Editing a nanobody against a cotton leucine-rich repeat protein

The starting design is a nanobody that lays its CDR3 loop across the strands of its target, a leucine-rich repeat-containing N-terminal plant-type domain-containing protein from cotton (Gossypium).

Target sequence, possibly one domain of the protein: MSCRIFDLFLLMPSLTTIVQLDKLTILELFSNEFEGPILKDIGQLSKLEQLPLHINNFTGYLPPSLMSCTNLVTLNLRVNHLEGDLSAFNFSTLQHLNTLDLGNNNFTSTLPLSLYSCKSLTAVRLASNQLEGQISPAILTLRSLSFLSISTNKLTNVTGAIRILKEVKNLTTFILTKNFMNEAIPNDENIYTFERLGLYIYF

Starting nanobody: QVQLQESGGGLVQAGGSLRLSCVASGRTDSIDYMVWFRQAPGKERKFVAAIEDGDTDYAESVKGRFTISRDNAKNTVHLQMNSLKPEDTAVYYCHSISETLFAPYWGKGTQVTVSS

Modelled complex:
């Protein structure tokens, strides 16, 4: 039986007691003013399928205990003040993960290699962070990926990124705007004109 | 689903102005990016202007002449086109991207013709 928590912050002295509700499948706390770190013990909610915590003031790092939420299908932490080296987080246990939104935070470093083992991913948004590096050919293993946004980051090698992403079988939309500082814009017409791909790139 | 409808195209003399509008309907609270593209006869569709949460960008060929704006209360985006040139002649397409729906949407286009 799925269990959902509505707005409970007024009824609880802190969120720490919520991890005792170990049958929860959905924890909806989005569009609030929650502050401080995401609960270190969030992994006690091992039956979680959906974690919409977007649009809050959460700070700190992704708690490692999230790896224990192996039933996660959706993880939405968009618009918070989260930080840390994203490449250090291990996504490999999240084999049901379908949608991931970490956009509009302060994450650094590169996309973690473990993310490419999440074969169920269809949509990934990492926009508006401080991510760096290049798009890896390993992304080709995400055969169900249809939507990718990594806009407003510090990515490099725009030509390589386009060549790799065009080969992702089911990818219909990728957004790489506001990256690739000091790189020449490719003169390839299919960057802006593919009717079958919602392609949008600008510098 | 999101549906986009453009309007405001037409015939105008070089140096003139037009204002395009694109009205979004459906799940419009999910729209994050509004973009204008244009396609001249026999050419590929090209980027014109974009707006995301007040942040705007323009193709070099239209900077200083075109202005994109968004009226969130009416789910409408506008493209003010001033100092029009014959090379601006194209079908102009409204395009949106939804982060919540993880999907792009296209309008059917509106014709702009600039005569010399």
């Amino acid at each position: 039986m799925s269990c959902r928590i509505f707005d409970l912050f007024l009824l609880m002295p802190s969120l720490t007691t919520i991890v005792q509700l170990d049958k929860l499948t959905i924890l909806e706390l989005f569009s609030n003013e929650f502050e401080g770190p995401i609960l270190k013990d969030i992994g006690q909610l091992s039956k979680l399928e959906q974690l919409p915590l977007h649009i809050n003031n959460f700070t700190g790092y992704l708690p490692p205990s999230l790896m224990s939420c192996t039933n996660l299908v959706t993880l939405n932490l968009r618009v918070n003040h989260l930080e840390g080296d994203l490449s250090a987080f291990n996504f490999s246990t999240l084999q049901h993960l379908n949608t991931l939104d970490l956009g509009n935070n302060n994450f650094t470093s590169t996309l973690p290699l473990s993310l490419y083992s999440c074969k169920s991913l269809t949509a990934v948004r990492l926009a508006s962070n401080q991510l760096e590096g290049q798009i890896s050919p390993a992304i080709l293993t995400l055969r169900s990926l249809s939507f990718l946004s990594i806009s407003t980051n510090k990515l490099t090698n725009v030509t390589g990124a386009i060549r790799i992403l065009k080969e992702v079988k089911n990818l219909t939309t990728f957004i790489l705007t506001k990256n690739f500082m000091n790189e020449a814009i490719p003169n390839d017409e299919n960057i802006y004109t593919f009717e079958r791909l919602g392609l949008y790139i600008y510098f | 689903q999101v549906q986009l409808q453009e309007s405001g195209g037409g015939l105008v003399q070089a140096g003139g102005s037009l204002r395009l509008s694109c009205v979004a309907s459906g799940r419009t609270d999910s729209i994050d990016y509004m973009v204008w593209f244009r396609q001249a006869p026999g050419k590929e569709r090209k980027f014109v202007a974009a707006i995301e949460d007040g942040d705007t960008d323009y193709a070099e060929s239209v900077k200083g002449r075109f202005t994109i704006s968004r009226d969130n209360a009416k789910n409408t985006v506008h493209l003010q086109m001033n100092s029009l040139k014959p090379e601006d002649t194209a079908v102009y397409y409204c395009h949106s991207i939804s982060e919540t729906l993880f999907a792009p949407y296209w309008g059917k286009g509106t014709q702009v013709t600039v005569s010399s």

Both chains are numbered sequentially, so nanobody positions follow no antibody convention. All structures and binding outcomes here are computed predictions, and none has been measured.

In CDR3, the binder's I97 rests against target F147 and I175, its E99 forms a salt bridge with target R125, and its F102 lies on target T99, A123 and F147. In CDR1, Y33 hydrogen-bonds to target S151 and leans on I175. In CDR2, D55 pairs with target K178. Framework residue E44 touches target T193 and sits near the like charge of E189. Every edit below is to the binder, and each mutant is made from and compared with the incumbent, the best design so far.

Is D55S in CDR2, together with F102A in CDR3, likely to strengthen binding? No, it probably weakens it. Serine has no charge to offer target K178, and alanine lacks the ring that covered target T99, A123 and F147. The mutant has no reliably predicted placement, and either loss could be responsible.

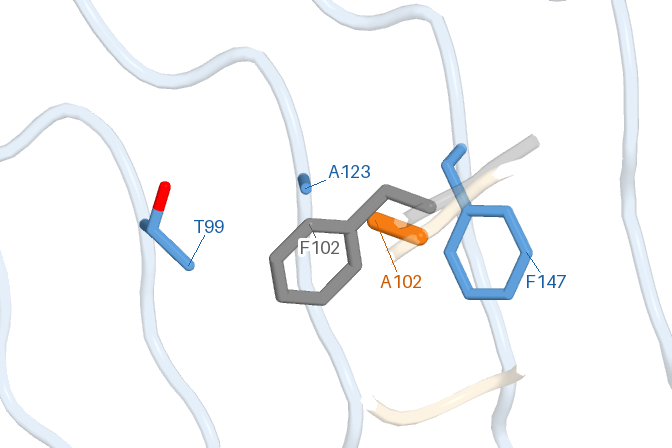
F102A beside target T99, A123 and F147, with the old side chain gray, the new one orange and target residues blue, as throughout the close-ups. Dashes in these pictures mark polar contacts in a single prediction; a bond that most other predictions lack is treated as absent in the text.

For binding to the target, is the E99Y and F102Y mutant an upgrade or a downgrade? Neither; it is predicted to be a sideways move. Binder Y99 gives up the salt bridge but lies against target R125 and F147. Binder Y102 keeps the old ring's contacts, reaches target R125 and adds a hydrogen bond to target D101. The nanobody shifts, and its Y33 leaves target I175. Gains and losses may cancel, and the starting design remains the incumbent.

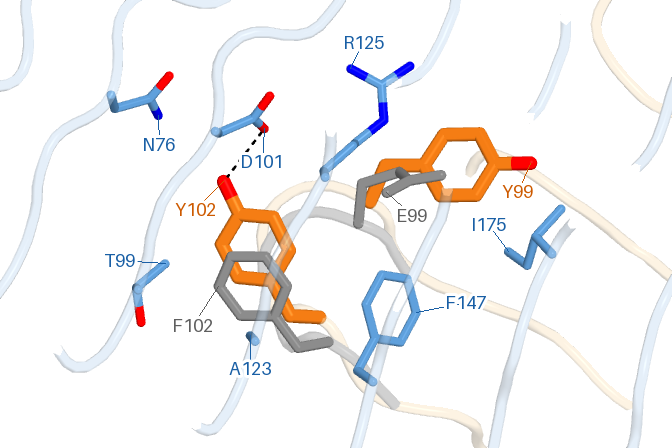
F102Y and E99Y among target T99, D101, A123, R125 and F147.

Does F102I alone raise binding? It doesn't; it lowers predicted binding. Isoleucine is hydrophobic too, yet the mutant finds no convincing fit. Since tyrosine keeps the contacts here, the patch formed by target T99, A123 and F147 seems to want a broad, flat ring.

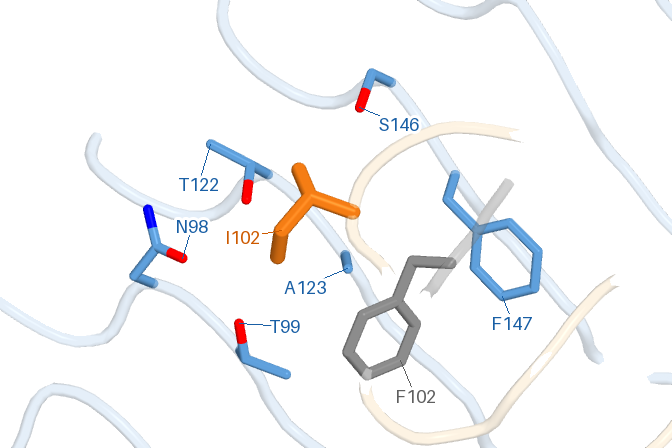
F102I near target T99, A123 and F147.

Does D55T with I97M represent an improvement in binding? No, the prediction is a regression. Threonine cannot form the salt bridge to target K178, and flexible methionine replaces a branched side chain seated on target F147 and I175. How the mutant would sit is uncertain, and the two effects cannot be separated.

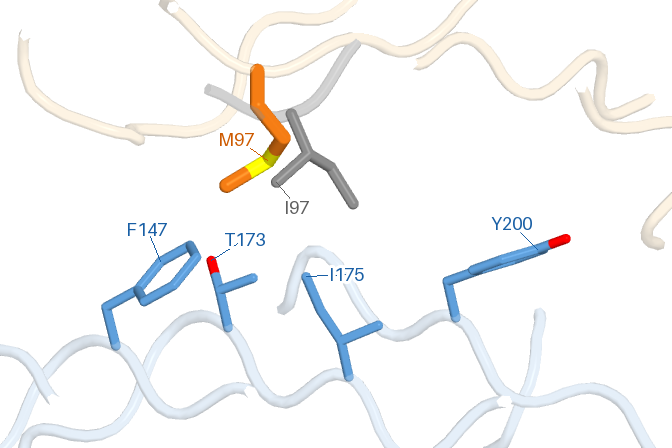
I97M, laid onto the earlier design's pose, with target F147, T173, I175 and Y200.

Is D57F in CDR2, paired with I97L, likely to strengthen binding? No, it probably weakens it. The binder's D57 only grazes target Y200 and Y202, and a phenylalanine might in principle stack with them, but no dependable complex emerges. The ring may be too bulky, or leucine's different branching may suit target F147 and I175 poorly.

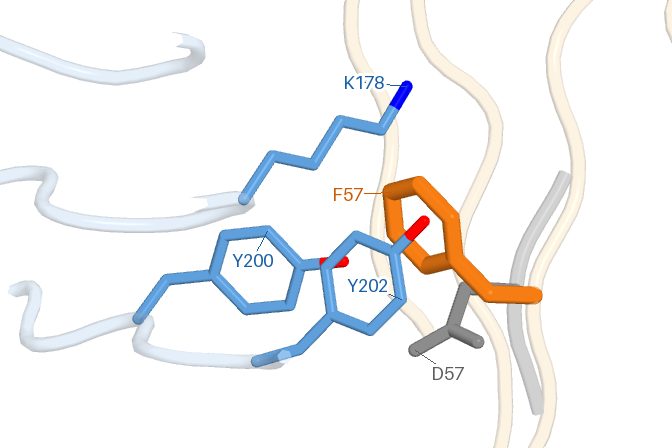
D57F, laid onto the earlier design's pose, with target K178, Y200 and Y202.

Is E99W an upgrade or a downgrade? A predicted downgrade. The salt bridge with target R125 goes, and the binder's position becomes unclear. Tyrosine is tolerated here alongside F102Y, so lost charge may be only part of the cost; tryptophan's size could matter too.

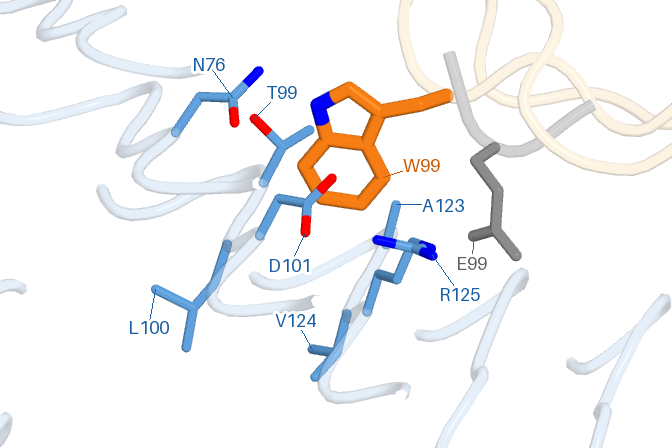
E99W near target D101, A123 and R125.

Does Y33L, in CDR1, raise binding? It doesn't; modelled binding is flat. Leucine gives up the hydrogen bond to target S151 and the contact with I175, and as the nanobody shifts it meets target Y200. Tyrosine's original contacts appear replaceable, but the incumbent stays.

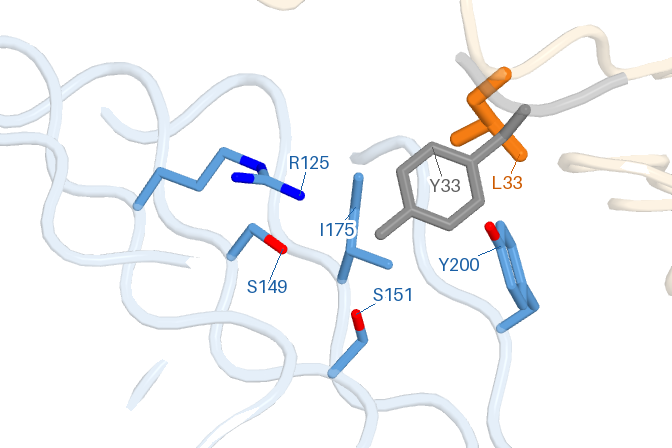
Y33L with target S151, I175 and Y200.

Does E99L represent an improvement? No, a regression is expected. Leucine is close to glutamate in size but cannot pair with target R125, and the mutant has no well-defined seat on the target. Bulk is an unlikely explanation this time, which points toward the missing polar interaction.

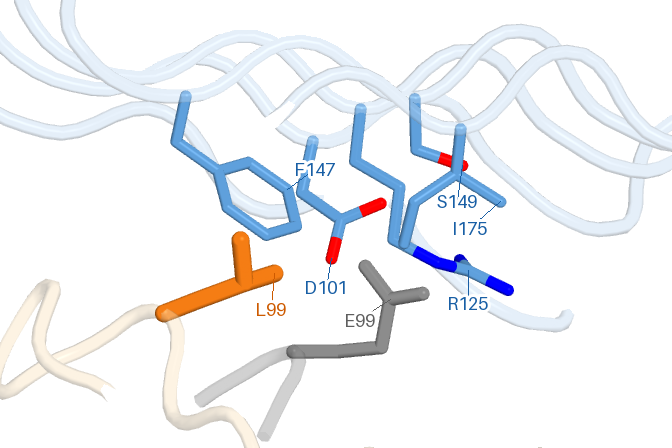
E99L among target D101, R125, F147 and S149.

Is S98P with F102S, both in CDR3, likely to strengthen binding? No, it probably weakens it. Proline constrains the backbone where serine merely brushes target F147, while the other edit strips the ring from target T99, A123 and F147. No trustworthy arrangement is found. Losing the ring could suffice, so proline's share is unknown.

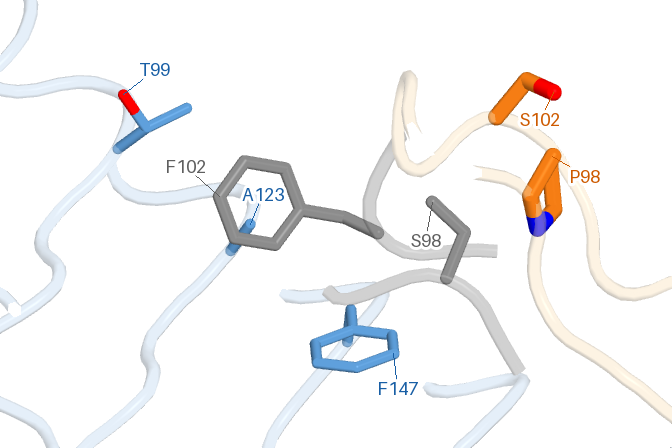
F102S and S98P, laid onto the earlier design's pose, with target T99, A123 and F147.

Is I97D with E99W an upgrade or a downgrade? A large downgrade in predicted binding. Again the mutant cannot be placed with confidence. E99W alone costs less, which suggests that I97D adds harm of its own, plausibly by putting a charge against the hydrophobic target residues F147 and I175.

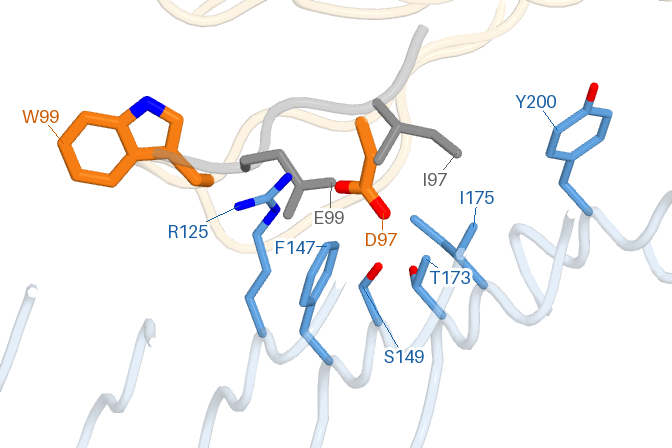
E99W and I97D, laid onto the earlier design's pose, with target R125, F147 and I175.

Does Y33R with D57N raise binding? It does, according to the prediction. Arginine trades tyrosine's contacts for light ones with target I175, T177 and Y202, while asparagine moves from the fringe of target Y200 and Y202 to rest on target N190. The nanobody shifts, so that its H95 hydrogen-bonds to target Y202 and its I97 meets the same ring. The gain may come from this reseating, though neither edit can claim it alone. Both go forward in the new incumbent.

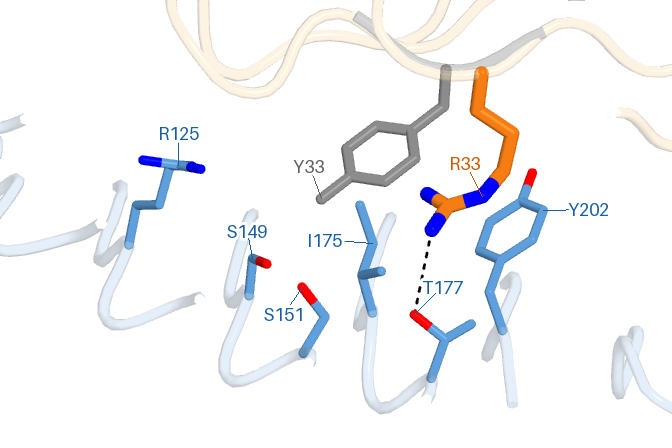
Y33R with target S151, I175, T177 and Y202.

Does R33Y with N57V represent an improvement? No; predicted binding is neither better nor worse. The restored tyrosine lies on target I175 and hydrogen-bonds to T177, and valine leaves target N190 for Y202. Binder E52 gains a salt bridge to target K178, while binder H95 and I97 lose hold of Y202. Arginine is apparently dispensable, and shedding the aspartate at binder position 57, as both designs do, may be what helps. The incumbent keeps R33 and N57.

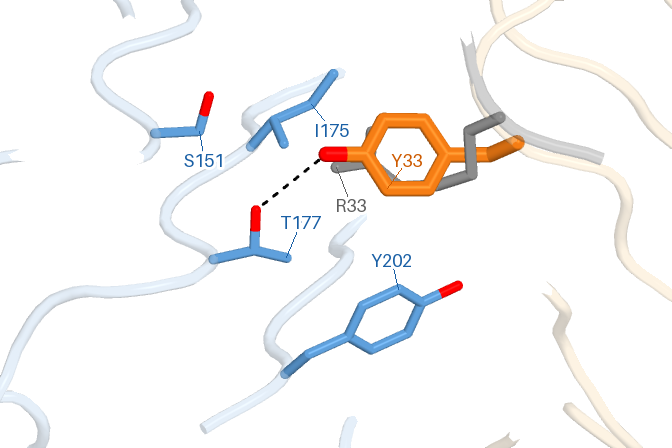
R33Y with target S151, I175, T177 and Y202.

Is V35H in CDR1, with E52Y in CDR2, likely to strengthen binding? Yes, likely. Valine scarcely reaches target I191, whereas histidine sets its ring against target Y200. At binder position 52, a faint contact with target T177 becomes equally faint ones with S151 and T152. Histidine makes the more visible difference, but the edits are not tested apart. Both join the incumbent.

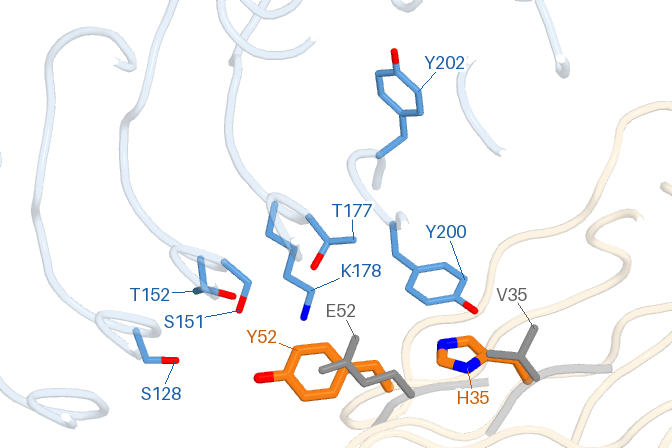
V35H and E52Y with target S151, T152, T177 and Y200.

Is T100A with P104Q, both in CDR3, an upgrade or a downgrade? Neither, as modelled. Alanine gives up threonine's slight touch on target R78, and glutamine hydrogen-bonds to target T173, which proline hardly reaches. The new bond may do little more than replace bonds to water, or the other edit may offset it. Neither edit is kept.

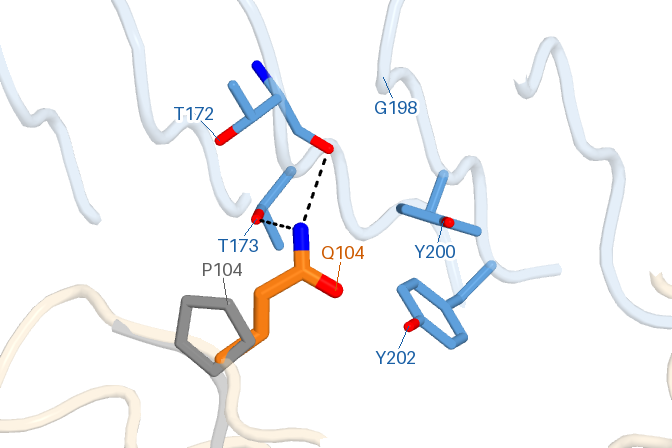
P104Q near target T172, T173 and Y200.

Does P104V raise binding? It does, in the computed comparison. Valine turns proline's marginal contact with target T173 into proper packing, plausibly because its compact branched shape suits the threonine. Binder E60 also comes near the like charge of target D188, without cancelling the gain. V104 enters the incumbent.

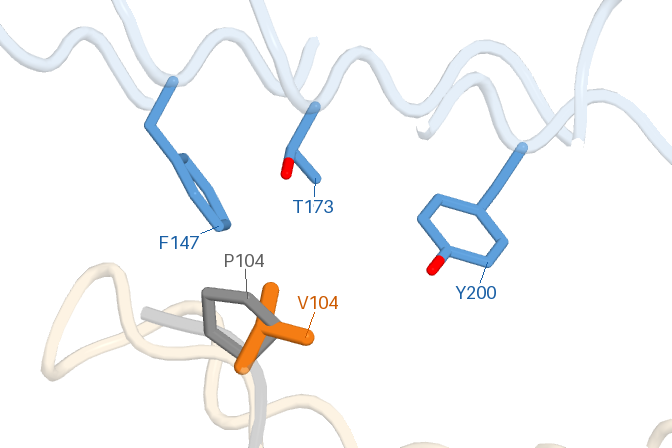
P104V with target F147, T173 and Y200.

Does E99V represent an improvement? No, a predicted regression. In the incumbent, the binder's E99 pairs with target R125, hydrogen-bonds to S149 and lies against F147 and I175. Valine touches R125 and F147 but can make neither polar interaction, the likely reason for the drop. The close approach of binder E60 to target D188 also disappears, without rescuing the mutant.

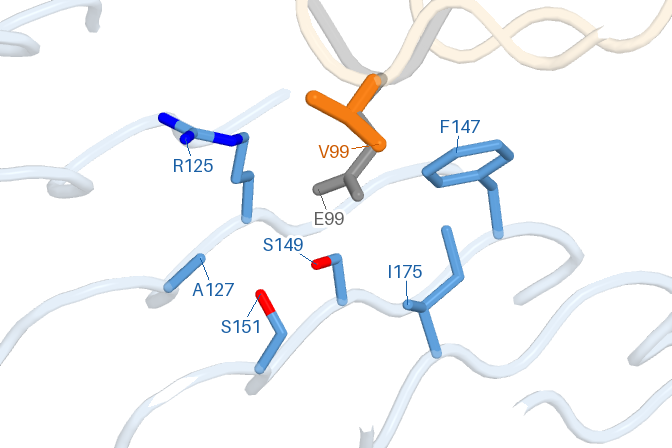
E99V among target R125, F147, S149 and I175.

Is S98G likely to strengthen binding? No, it probably weakens it. Serine only skims target F147, glycine makes no lasting contact, and binder E60 again leaves target D188. These changes hardly explain the result. Glycine may loosen CDR3 between I97 and E99, both of which press on the target.

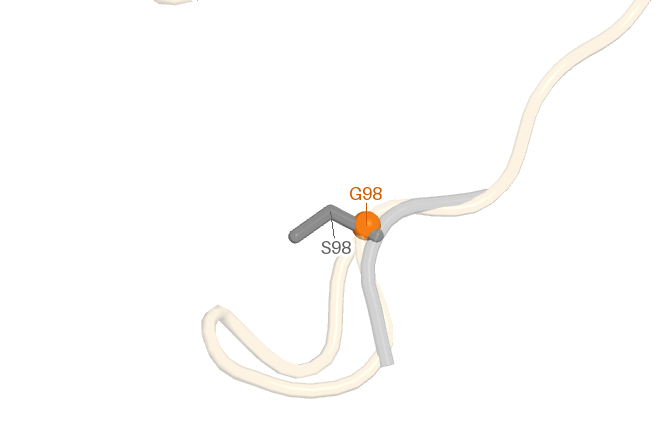
S98G, with no target residue close enough to be drawn.

Is D53E in CDR2, with V104F, an upgrade or a downgrade? An expected downgrade. Glutamate preserves aspartate's salt bridge to target K178, phenylalanine rests on target T172 in place of T173, and binder H95 gains contact with target Y202. The ring may be too large for valine's spot, though the longer acid could also carry a cost. The incumbent stands.

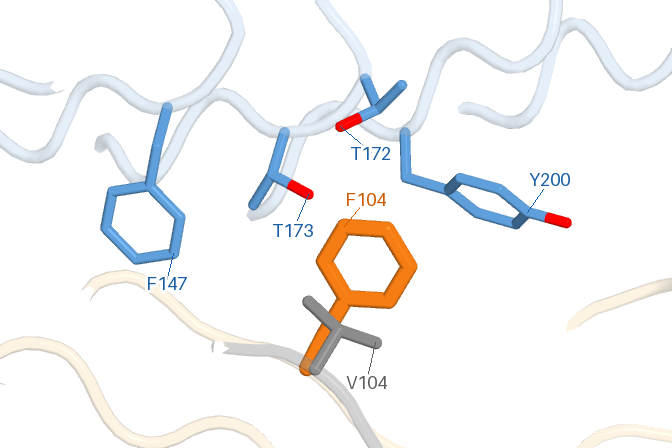
V104F with target F147, T172, T173 and Y200.

The best design overall carries Y33R, V35H, E52Y, D57N and P104V. It is predicted to bind far better than the starting design, with moderate confidence in the modelled interface.

Final nanobody: QVQLQESGGGLVQAGGSLRLSCVASGRTDSIDRMHWFRQAPGKERKFVAAIYDGDTNYAESVKGRFTISRDNAKNTVHLQMNSLKPEDTAVYYCHSISETLFAVYWGKGTQVTVSS

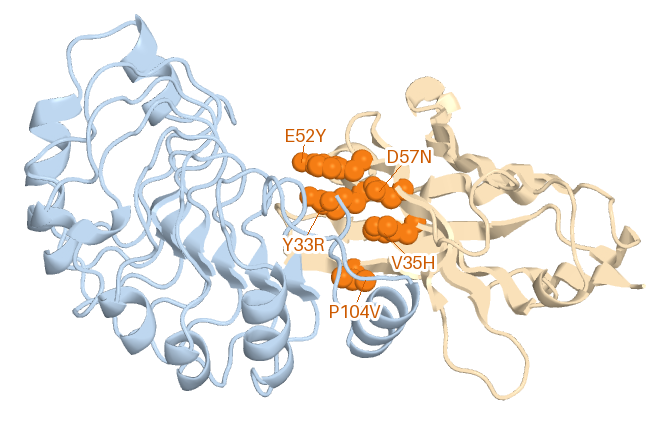
The final complex, with the target pale blue, the binder pale orange and the side chains that differ from the start as orange spheres.

What, then, does this target want? On its strands, the predictions favor a CDR3 that combines hydrophobic packing with a well-placed acid: an aromatic ring at binder position 102 over target T99, A123 and F147, isoleucine at 97 against target F147, I175 and Y200, and glutamate at 99 for target R125 and S149. They also favor keeping serine at 98 and placing a compact valine at 104 against target T173.

Around the target's loops, the favored design gathers the binder's H35, F37 and H95 on Y200, and its H35, A50 and N57 on Y202. Binder D53 and D55 both pair with target K178, although neither is tested alone. Position 33 seems permissive, with the final arginine hydrogen-bonding to target S151 and T177. In the framework, F47 rests on target I191, and E60 makes a backbone hydrogen bond with target D188 despite their like charges.

The predictions argue against a nonaromatic residue at binder position 102, an acid at 97, glycine at 98, and leucine, valine or tryptophan at 99. Evidence against other hydrophobic residues at 97, losing the charge at 55 or putting a large ring at 104 is weaker, because those edits come only in pairs.